# Designing a nanobody against ComFB

The site on the competence protein ComFB from Nostocales posed a problem of mixed chemistry. Its helices set acidic glutamates beside greasy valine and isoleucine side chains, while a neighbouring region combined arginine, lysine and tryptophan. A binder had to cover the nonpolar surface without burying charges that lacked partners.

Target sequence: MTKNYRNVMEELIIEEVETQVQRLSPKISKNIKVCEVVAFALNRLPPLYATSKRGWQRQMERGKAELQERITITVRQGITAVVKDPLASGIPLNFEEENAALMAMDKLRNLLQQENLSWDNLAESVEETLLETARGHITWRRGGDEDSFDWESYPQHQM

Starting nanobody (VHH): QVQLVESGGGLVQAGDSLRLSCAASGRTASLLNVGWFRQALGKEREFVAVIYHISGETYYTDSVKGRFTISRDNAKNTVYLQMNSLKPEDTAVYYCARVKLGPFDDDDMLEFATYWGQGTQVTVSS

The predicted pose of the binder on its target:
Amino acid sequence: MTKNYRNVMEELIIEEVETQVQRLSPKISKNIKVCEVVAFALNRLPPLYATSKRGWQRQMERGKAELQERITITVRQGITAVVKDPLASGIPLNFEEENAALMAMDKLRNLLQQENLSWDNLAESVEETLLETARGHITWRRGGDEDSFDWESYPQHQM
Amino acid sequence: QVQLVESGGGLVQAGDSLRLSCAASGRTASLLNVGWFRQALGKEREFVAVIYHISGETYYTDSVKGRFTISRDNAKNTVYLQMNSLKPEDTAVYYCARVKLGPFDDDDMLEFATYWGQGTQVTVSS
Repeated sequence: MTKNYRNVMEELIIEEVETQVQRLSPKISKNIKVCEVVAFALNRLPPLYATSKRGWQRQMERGKAELQERITITVRQGITAVVKDPLASGIPLNFEEENAALMAMDKLRNLLQQENLSWDNLAESVEETLLETARGHITWRRGGDEDSFDWESYPQHQM
Repeated sequence: QVQLVESGGGLVQAGDSLRLSCAASGRTASLLNVGWFRQALGKEREFVAVIYHISGETYYTDSVKGRFTISRDNAKNTVYLQMNSLKPEDTAVYYCARVKLGPFDDDDMLEFATYWGQGTQVTVSS
């Protein structure tokens, strides 16, 4: 399920961070954890959510027109805070496990020949495949070490 | 100043797999939403996949769903495109780019793309 709302302030803040970091000497900016600056600013500025393409454009225009000065000041404060205490952040968020799960699901879709496979229907799909294999409606071919595992379906009703 | 560099392209046979890499450098590289795009000979550049840096959310064009997987290694500031079950129709120059936060429409992804890499050729023979 894809989240259908987005905070336009994320993009406006990221753009401002890019602008301000670019103006800093590399010696200062090299060790700035820029995600910490973005989080600092997001926590101190009002959100502007949108749920559509048209709403996104309107909220971007509103944010630029009404909040840009506050964004600029808040990002500068965030950079200063991060520079003064670069070790204050906790353990960074790790998305590696999420990506591994997505890769595993893609492999299962390929293995089971089901492009619509999802976490919601995974157990049912596996159960059906096992039943069809037991009934002789699906057979598997052996391959070499580099071959992918092949599915071959032999519907019993083929007669 | 952010730079994106693709690698990992090559010549493979239909059904093979390849893994492309997009290495990001620059002081704000860790903030990037990174997308993969491709351009076949004589065709317009088209969106393939994107990964959003904060949420880890991914989005794919329909023609690659179930075959391609985008992922990120945050320690290396590198985004990968794992391409499985390759078809001759996947033959193209593949580019990575920064994608601004916005709608998920394929046409919108191309419009929001900046910081284009140089591209890497993928050729899938039948």

All structures and outcomes here were computed rather than measured, and remain unverified predictions. Numbering is sequential along each chain, not by an antibody scheme. Every mutation was in the nanobody, and each mutant was built on and compared with the best design so far.

## 1. Thr28Val and Leu101Phe

Thr28 in CDR1 rested on target Glu18 and Val21. Leu101 in CDR3 lay against target Arg6, Glu10, Glu11 and Trp56. Given both mutations, the model expected essentially unaltered binding, and neither was kept. The pose shifted, with Val28 retaining the threonine's partners and Phe101 losing Trp56. Extra hydrophobicity apparently bought nothing in this partly charged setting.

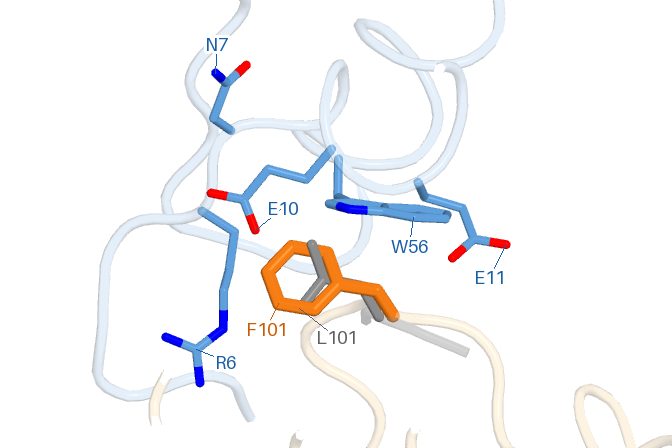
Leu101Phe, with the old side chain gray, the new one orange, and target residues including Arg6, Glu11 and Trp56 blue. The close-ups each come from a single predicted structure, whose polar contacts are dashed; only those that persist from model to model count as bonds in the text.

## 2. Arg27Tyr and Phe104Met

Arg27 in CDR1 hydrogen-bonded to target Ser29 and the backbone of target Val21, Gln22 and Leu24. Phe104 in CDR3 leaned on target Arg6. Grafting on these mutations loosened the predicted grip, and they were dropped. No reliable pose emerged. Tyrosine cannot reproduce arginine's fan of hydrogen-bond donors, and methionine lacks a flat ring, so either could have been responsible.

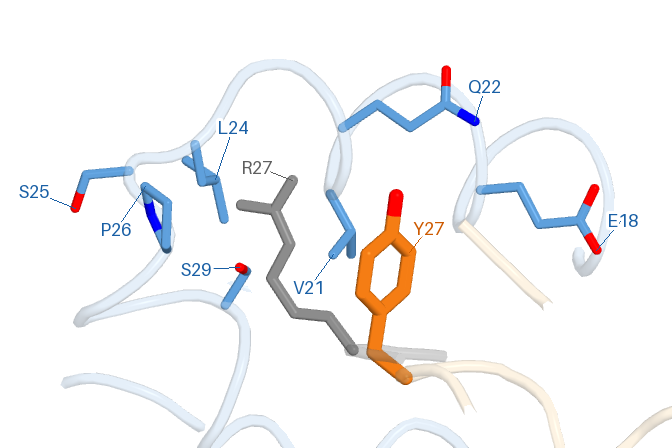
Arg27Tyr near target Val21, Gln22, Leu24 and Ser29.

## 3. Met109Ile

Met109 in CDR3 had no lasting contact with the target. The predicted consequence of Met109Ile was preserved binding, and methionine stayed. Isoleucine found no partner either, although the nanobody's Pro103 gained target Ser52. Exchanging nonpolar side chains that did not engage the target probably mattered little.

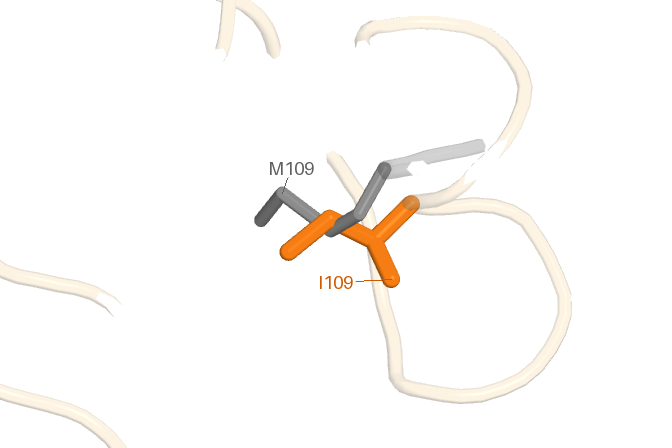
Met109Ile, with no target residue close enough to draw.

## 4. Ser55Arg and Gly102Ala

Ser55 in CDR2 grazed target Phe95, and Gly102 in CDR3 grazed target Arg6 and Trp56. With both mutations, the model expected much the same binding, so neither was adopted. Ala102 met Trp56, while Arg55 lay against Phe95 but brought its positive charge near target Lys3. That repulsion may have offset the added packing and a new salt bridge from the nanobody's Glu57 to Lys3.

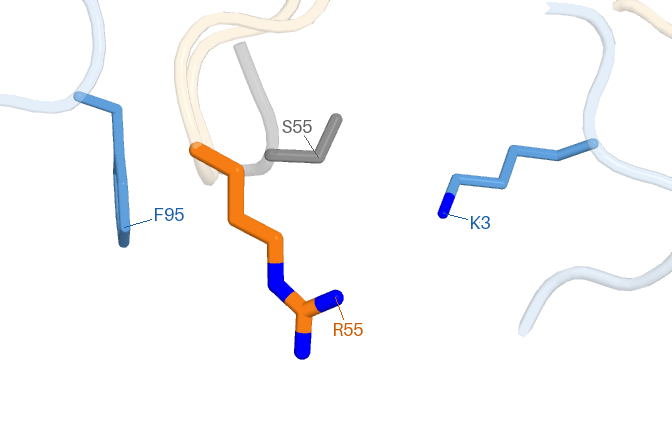
Ser55Arg near target Lys3 and Phe95.

## 5. Asp105Trp

Asp105 in CDR3 had no regular partner on the target. Introducing Asp105Trp left the predicted grip about the same, and it was set aside. The indole reached target Thr2, but the nanobody's Asp108 lost its salt bridge to target Lys53, perhaps an even trade.

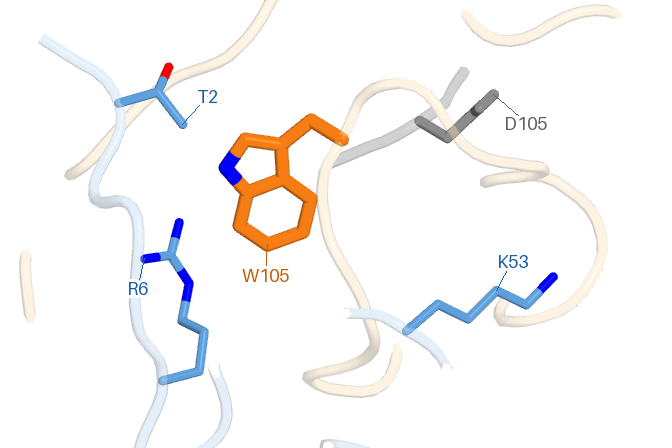
Asp105Trp near target Thr2, Arg6 and Lys53.

## 6. Ile54Phe

Ile54 in CDR2 only brushed target Phe95. The modelled result of Ile54Phe was stronger binding, and this mutant became the best design so far. The ring reached target Val38, a suitably nonpolar partner. In CDR3, Pro103 gained a backbone hydrogen bond to target Arg6, and Phe104 gained target Thr51 and Ser52. Despite small losses elsewhere, the larger side chain may have helped the whole interface settle.

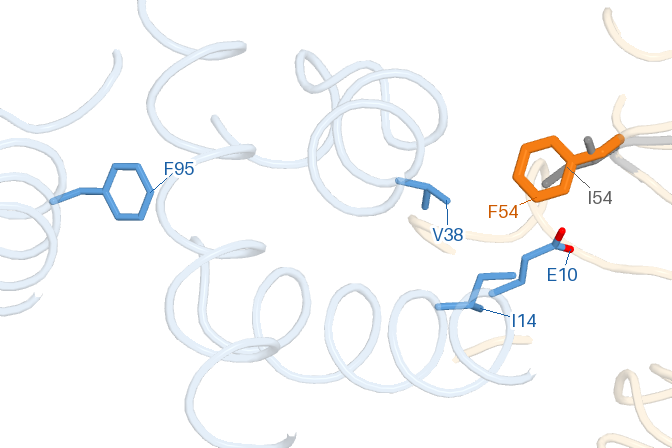
Ile54Phe near target Ile14, Val38 and Phe95.

## 7. Leu32His and Arg98Asn

Leu32 in CDR1 lightly touched target Glu18, while Arg98 in CDR3 formed salt bridges with target Glu11 and Glu18. Given these mutations, the model expected greatly diminished binding, and both were discarded. It could not place the mutant with confidence. Short, neutral asparagine cannot pair with glutamates as arginine does, which was a plausible cause, though histidine's share was unknown.

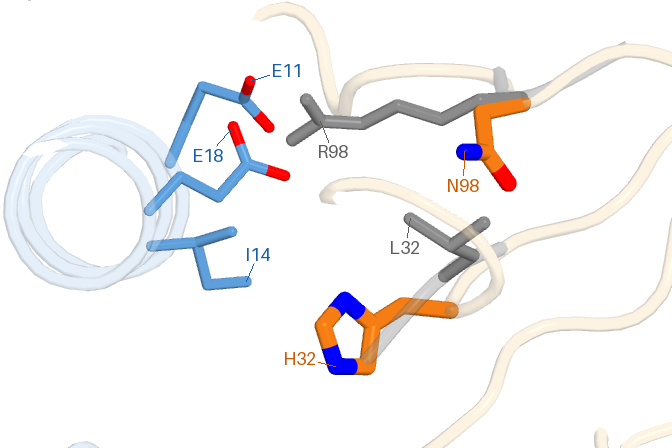
Arg98Asn and Leu32His laid onto the earlier pose, near target Glu11, Ile14 and Glu18.

## 8. Leu31Met and Phe112Trp

Leu31 in CDR1 sat among target Ile14, Val34, Cys35 and Val38. Phe112 in CDR3 skimmed target Lys53 and Trp56. Adding this pair sharply loosened the predicted grip, and it was rejected. The docking became uncertain. Flexible methionine may have filled the hydrophobic patch less well than branched leucine, or tryptophan may have been too bulky.

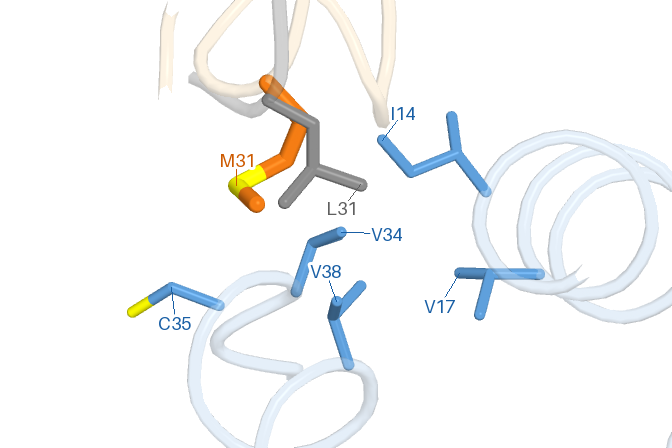
Leu31Met near target Ile14, Val17, Val34, Cys35 and Val38.

## 9. Val34Leu and Asp106Leu

Neither the nanobody's Val34 in CDR1 nor Asp106 in CDR3 steadily touched the target. The predicted consequence of these mutations was much stronger binding, and both were carried forward. Leu106 lay against target Met1, and Phe104 gained target Trp56, while Leu34 stayed out of contact. Replacing a carboxylate with leucine plausibly suited the greasy methionine, although Leu34 could have helped indirectly. The gain came even though Phe54 left target Val38 and Arg98 lost its bridge to target Glu18.

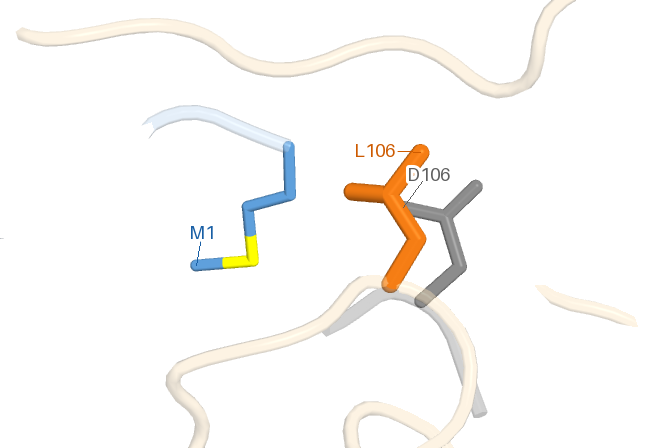
Asp106Leu near target Met1.

## 10. Arg27Leu and Asp105Ile

Arg27 still hydrogen-bonded to target Ser29 and the backbone of target Val21 and Leu24, while Asp105 now grazed target Met1. For this mutant the model expected far weaker binding, and it was dropped. Leu27 touched Val21 and Ser29 without the hydrogen bonds, and Ile105 found no partner. The pose moved, and several CDR3 packing contacts disappeared. As with tyrosine earlier, losing arginine's polar anchor was a likely, though not isolated, cause.

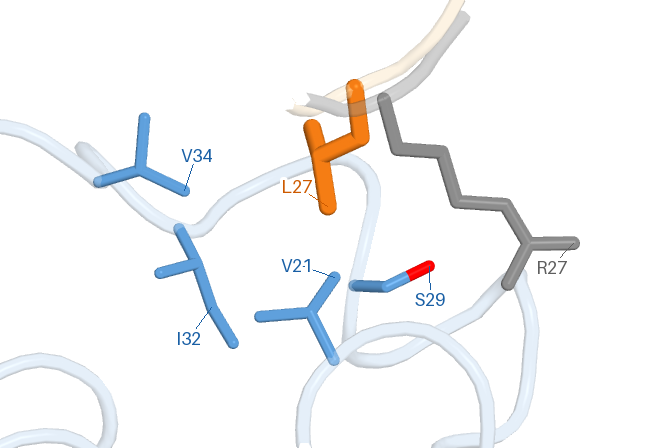
Arg27Leu, with the old binder laid onto the new pose, near target Val21 and Ser29.

## 11. Thr28Gly and Asp108Asn

Thr28 now rested on target Val17 and Glu18 and hydrogen-bonded to the latter. Asp108 in CDR3 paired with target Lys53. Grafting on both mutations greatly weakened the predicted hold, so neither was kept. No dependable pose was found. Glycine removed a side chain and probably freed the loop, while asparagine removed a charge, and the two effects could not be separated.

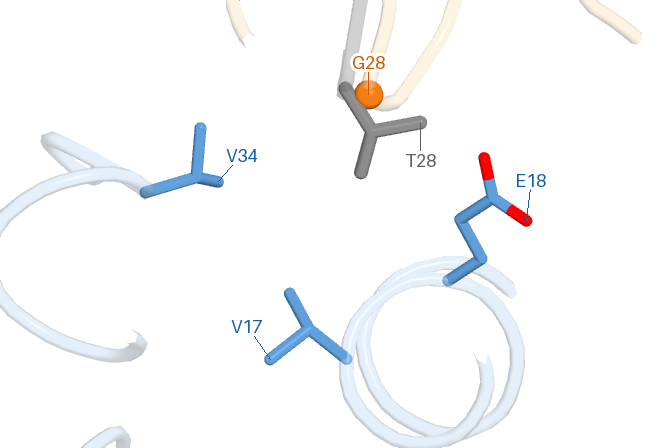
Thr28Gly laid onto the earlier pose, near target Val17, Glu18 and Val34.

## 12. Leu106Pro and Asp108Thr

Leu106 covered target Met1, and Asp108 bridged to target Lys53. The computed consequence of this pair was much weaker binding, and it was discarded. Again the model could not settle on a pose. Proline restricts the backbone and may have distorted CDR3, while threonine cannot form a salt bridge.

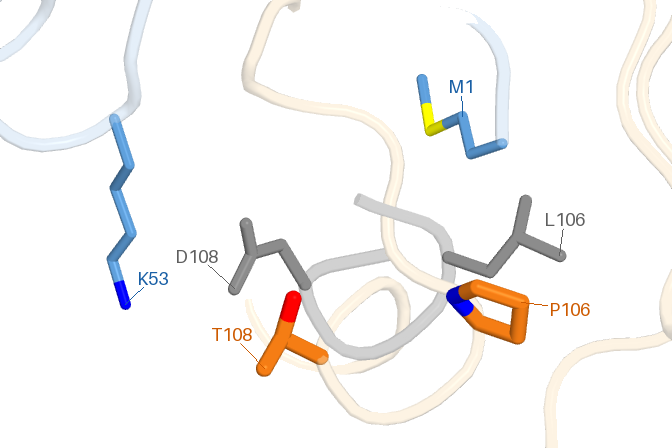
Leu106Pro and Asp108Thr laid onto the earlier pose, near target Met1 and Lys53.

## 13. Phe112Lys

Phe112 by now lay against target Lys53. Given Phe112Lys, the model expected severely diminished binding, and phenylalanine stayed. The new positive charge sat near target Arg6. Phe104 lost target Trp56, Leu106 lost target Met1, and the nanobody's Glu111 lost its salt bridge to Lys53. Repulsion probably compounded the removal of a ring that supported the loop.

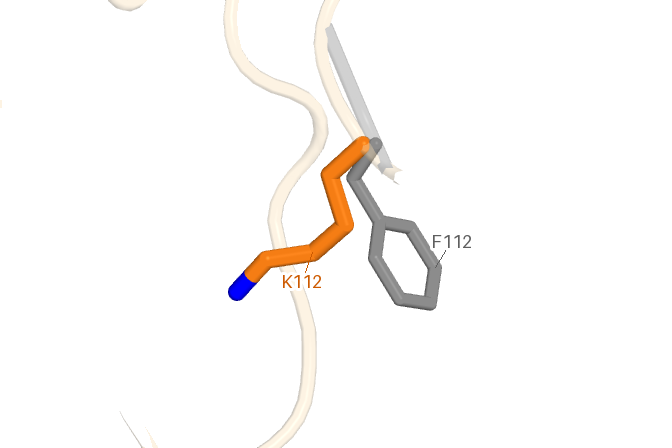
Phe112Lys, with the old binder laid onto the new pose and no target residue close enough to draw.

## 14. Phe104Tyr

Phe104 nestled among target Arg6, Ala50, Thr51, Ser52, Lys53 and Trp56. Introducing Phe104Tyr markedly loosened the predicted grip, and it was rejected. Tyrosine hydrogen-bonded to Trp56 and made a backbone-mediated bond with target Thr2, but of the old packing partners only Trp56 remained. The pocket apparently could not accommodate the hydroxyl, and new hydrogen bonds did not repay the lost fit.

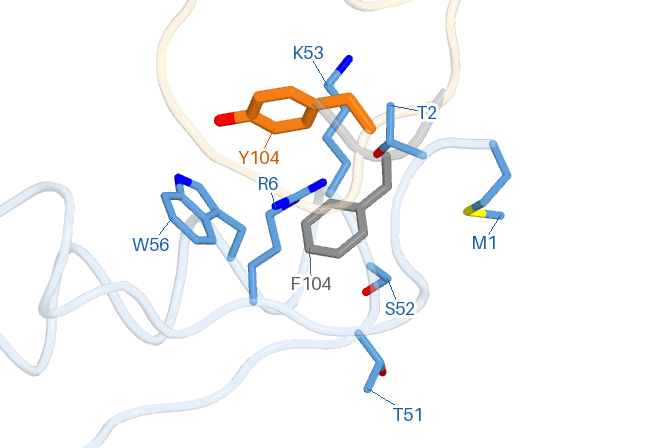
Phe104Tyr near target Thr2, Arg6, Thr51, Ser52, Lys53 and Trp56.

## 15. Phe112His

Phe112 again began against target Lys53. The predicted result of Phe112His was weakened binding, though less so than with lysine, and it was not kept. Histidine held no steady target contact, and the nanobody's Tyr59 and Leu106 both left target Met1. Its smaller, more polar ring probably avoided most of lysine's repulsion without restoring phenylalanine's packing.

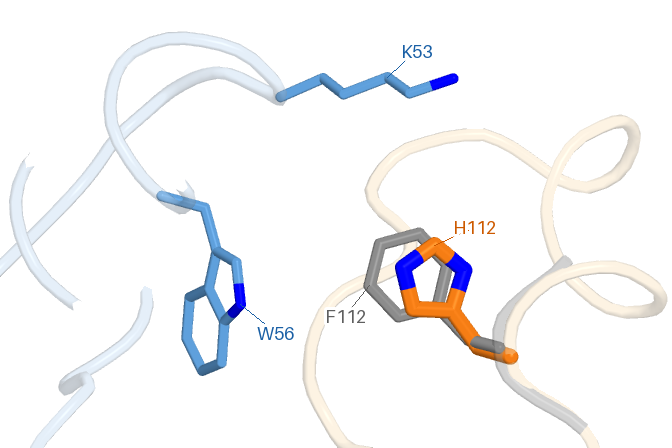
Phe112His near target Lys53 and Trp56.

## 16. Leu32Phe and Asp105Thr

Leu32 brushed target Ile14 and Glu18, and Asp105 brushed target Met1. With these mutations, the model expected roughly unaltered binding, and the best design so far stood. Phe32 settled against Glu18, while Thr105 remained peripheral. New hydrogen bonds to target Thr2 and a restored bridge from Arg98 to Glu18 may have balanced lost packing on Met1 and the loss of Asp108's bridge to target Lys53.

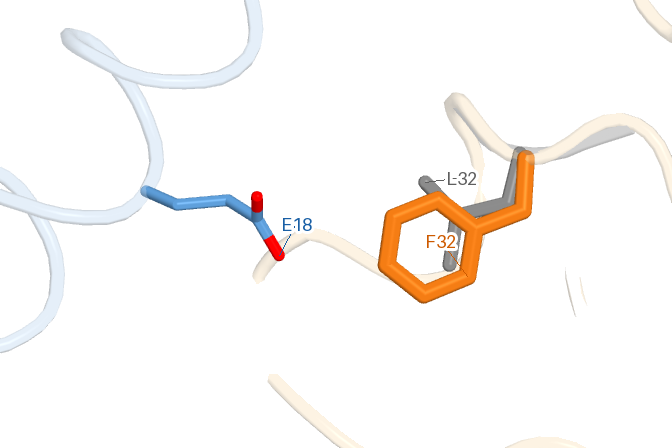
Leu32Phe, with the old binder laid onto the new pose, near target Glu18.

## 17. Leu106Ala

Leu106 rested against target Met1. Grafting on Leu106Ala loosened the predicted grip, so leucine was retained. Alanine no longer reached the methionine, and the other contacts held. This single mutation suggested that leucine's nonpolar bulk mattered, beyond simply removing the original aspartate's charge.

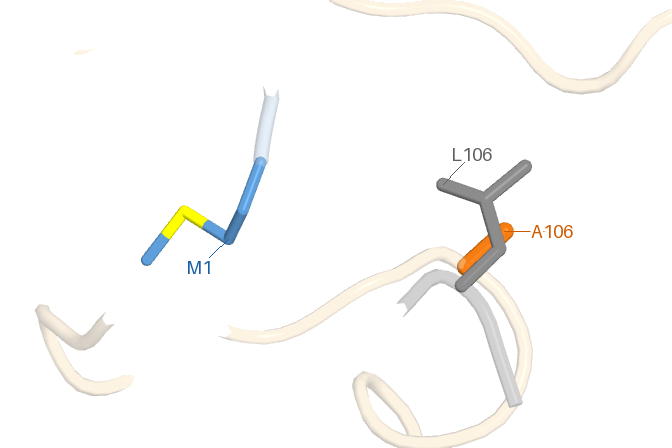
Leu106Ala near target Met1.

## 18. Tyr52Phe and Thr58Ile

In CDR2, Tyr52 leaned on target Arg6, and Thr58 had no persistent target contact. The predicted consequence of these mutations was strengthened binding, and both were kept. Phe52 only grazed Arg6, and Ile58 stayed clear of the target. Each mutation removed a hydroxyl, but the contacts did not explain the gain.

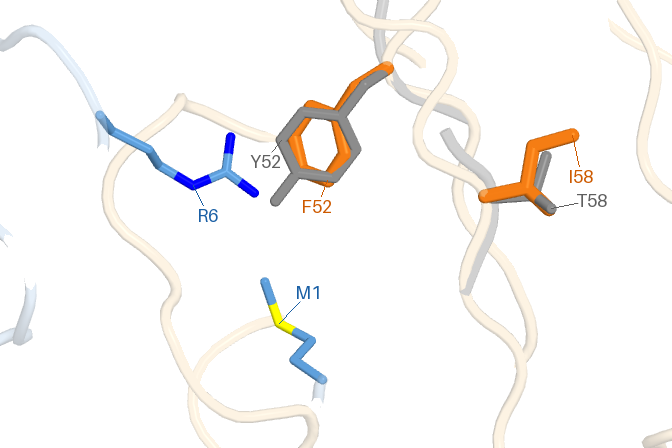
Tyr52Phe and Thr58Ile near target Met1 and Arg6.

## The final design and what the target wants

The last mutant was the best overall, carrying Val34Leu, Tyr52Phe, Ile54Phe, Thr58Ile and Asp106Leu. Its modelled interface was confident, and its predicted binding was far better than that of the starting nanobody.

Final sequence: QVQLVESGGGLVQAGDSLRLSCAASGRTASLLNLGWFRQALGKEREFVAVIFHFSGEIYYTDSVKGRFTISRDNAKNTVYLQMNSLKPEDTAVYYCARVKLGPFDLDDMLEFATYWGQGTQVTVSS

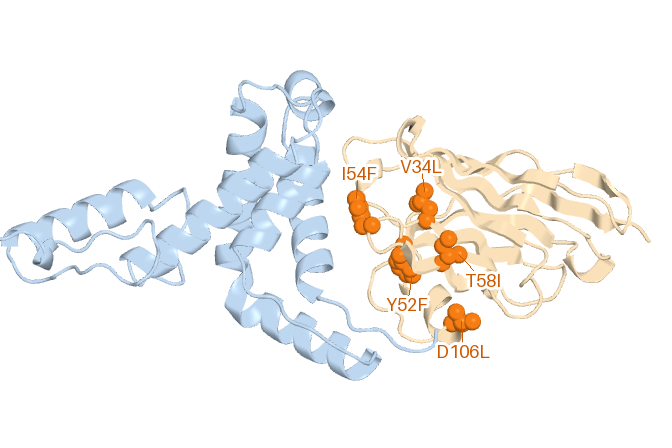
The final complex, with the target pale blue, the binder pale orange and the side chains that differ from the start as orange spheres.

The predictions favored nonpolar side chains of the right shape in CDR3: Phe104 in the pocket lined by target Arg6 and Ala50 to Lys53, Phe112 against target Lys53 and Trp56, and Leu106 on target Met1. Single mutations supported each of these. Phenylalanine was also favored at CDR2 position 54, although its direct contact did not persist.

On less direct evidence, the predictions favored keeping Arg27 for hydrogen bonds to target Ser29 and the nearby backbone, Thr28 against target Glu18 and Val21, Leu31 in the hydrophobic patch around target Ile14 and Val38, and Arg98 opposite target Glu11. Asp108 complemented target Lys53, though that bridge could be lost without a net cost. The backbone of Leu101 and Pro103 supplied further hydrogen bonds.

The model disfavored a hydroxyl on the ring at 104, a polar or positive side chain at 112, and a shortened side chain at 106. Extra contacts often brought no predicted gain when they came with a nearby like charge or displaced existing interactions.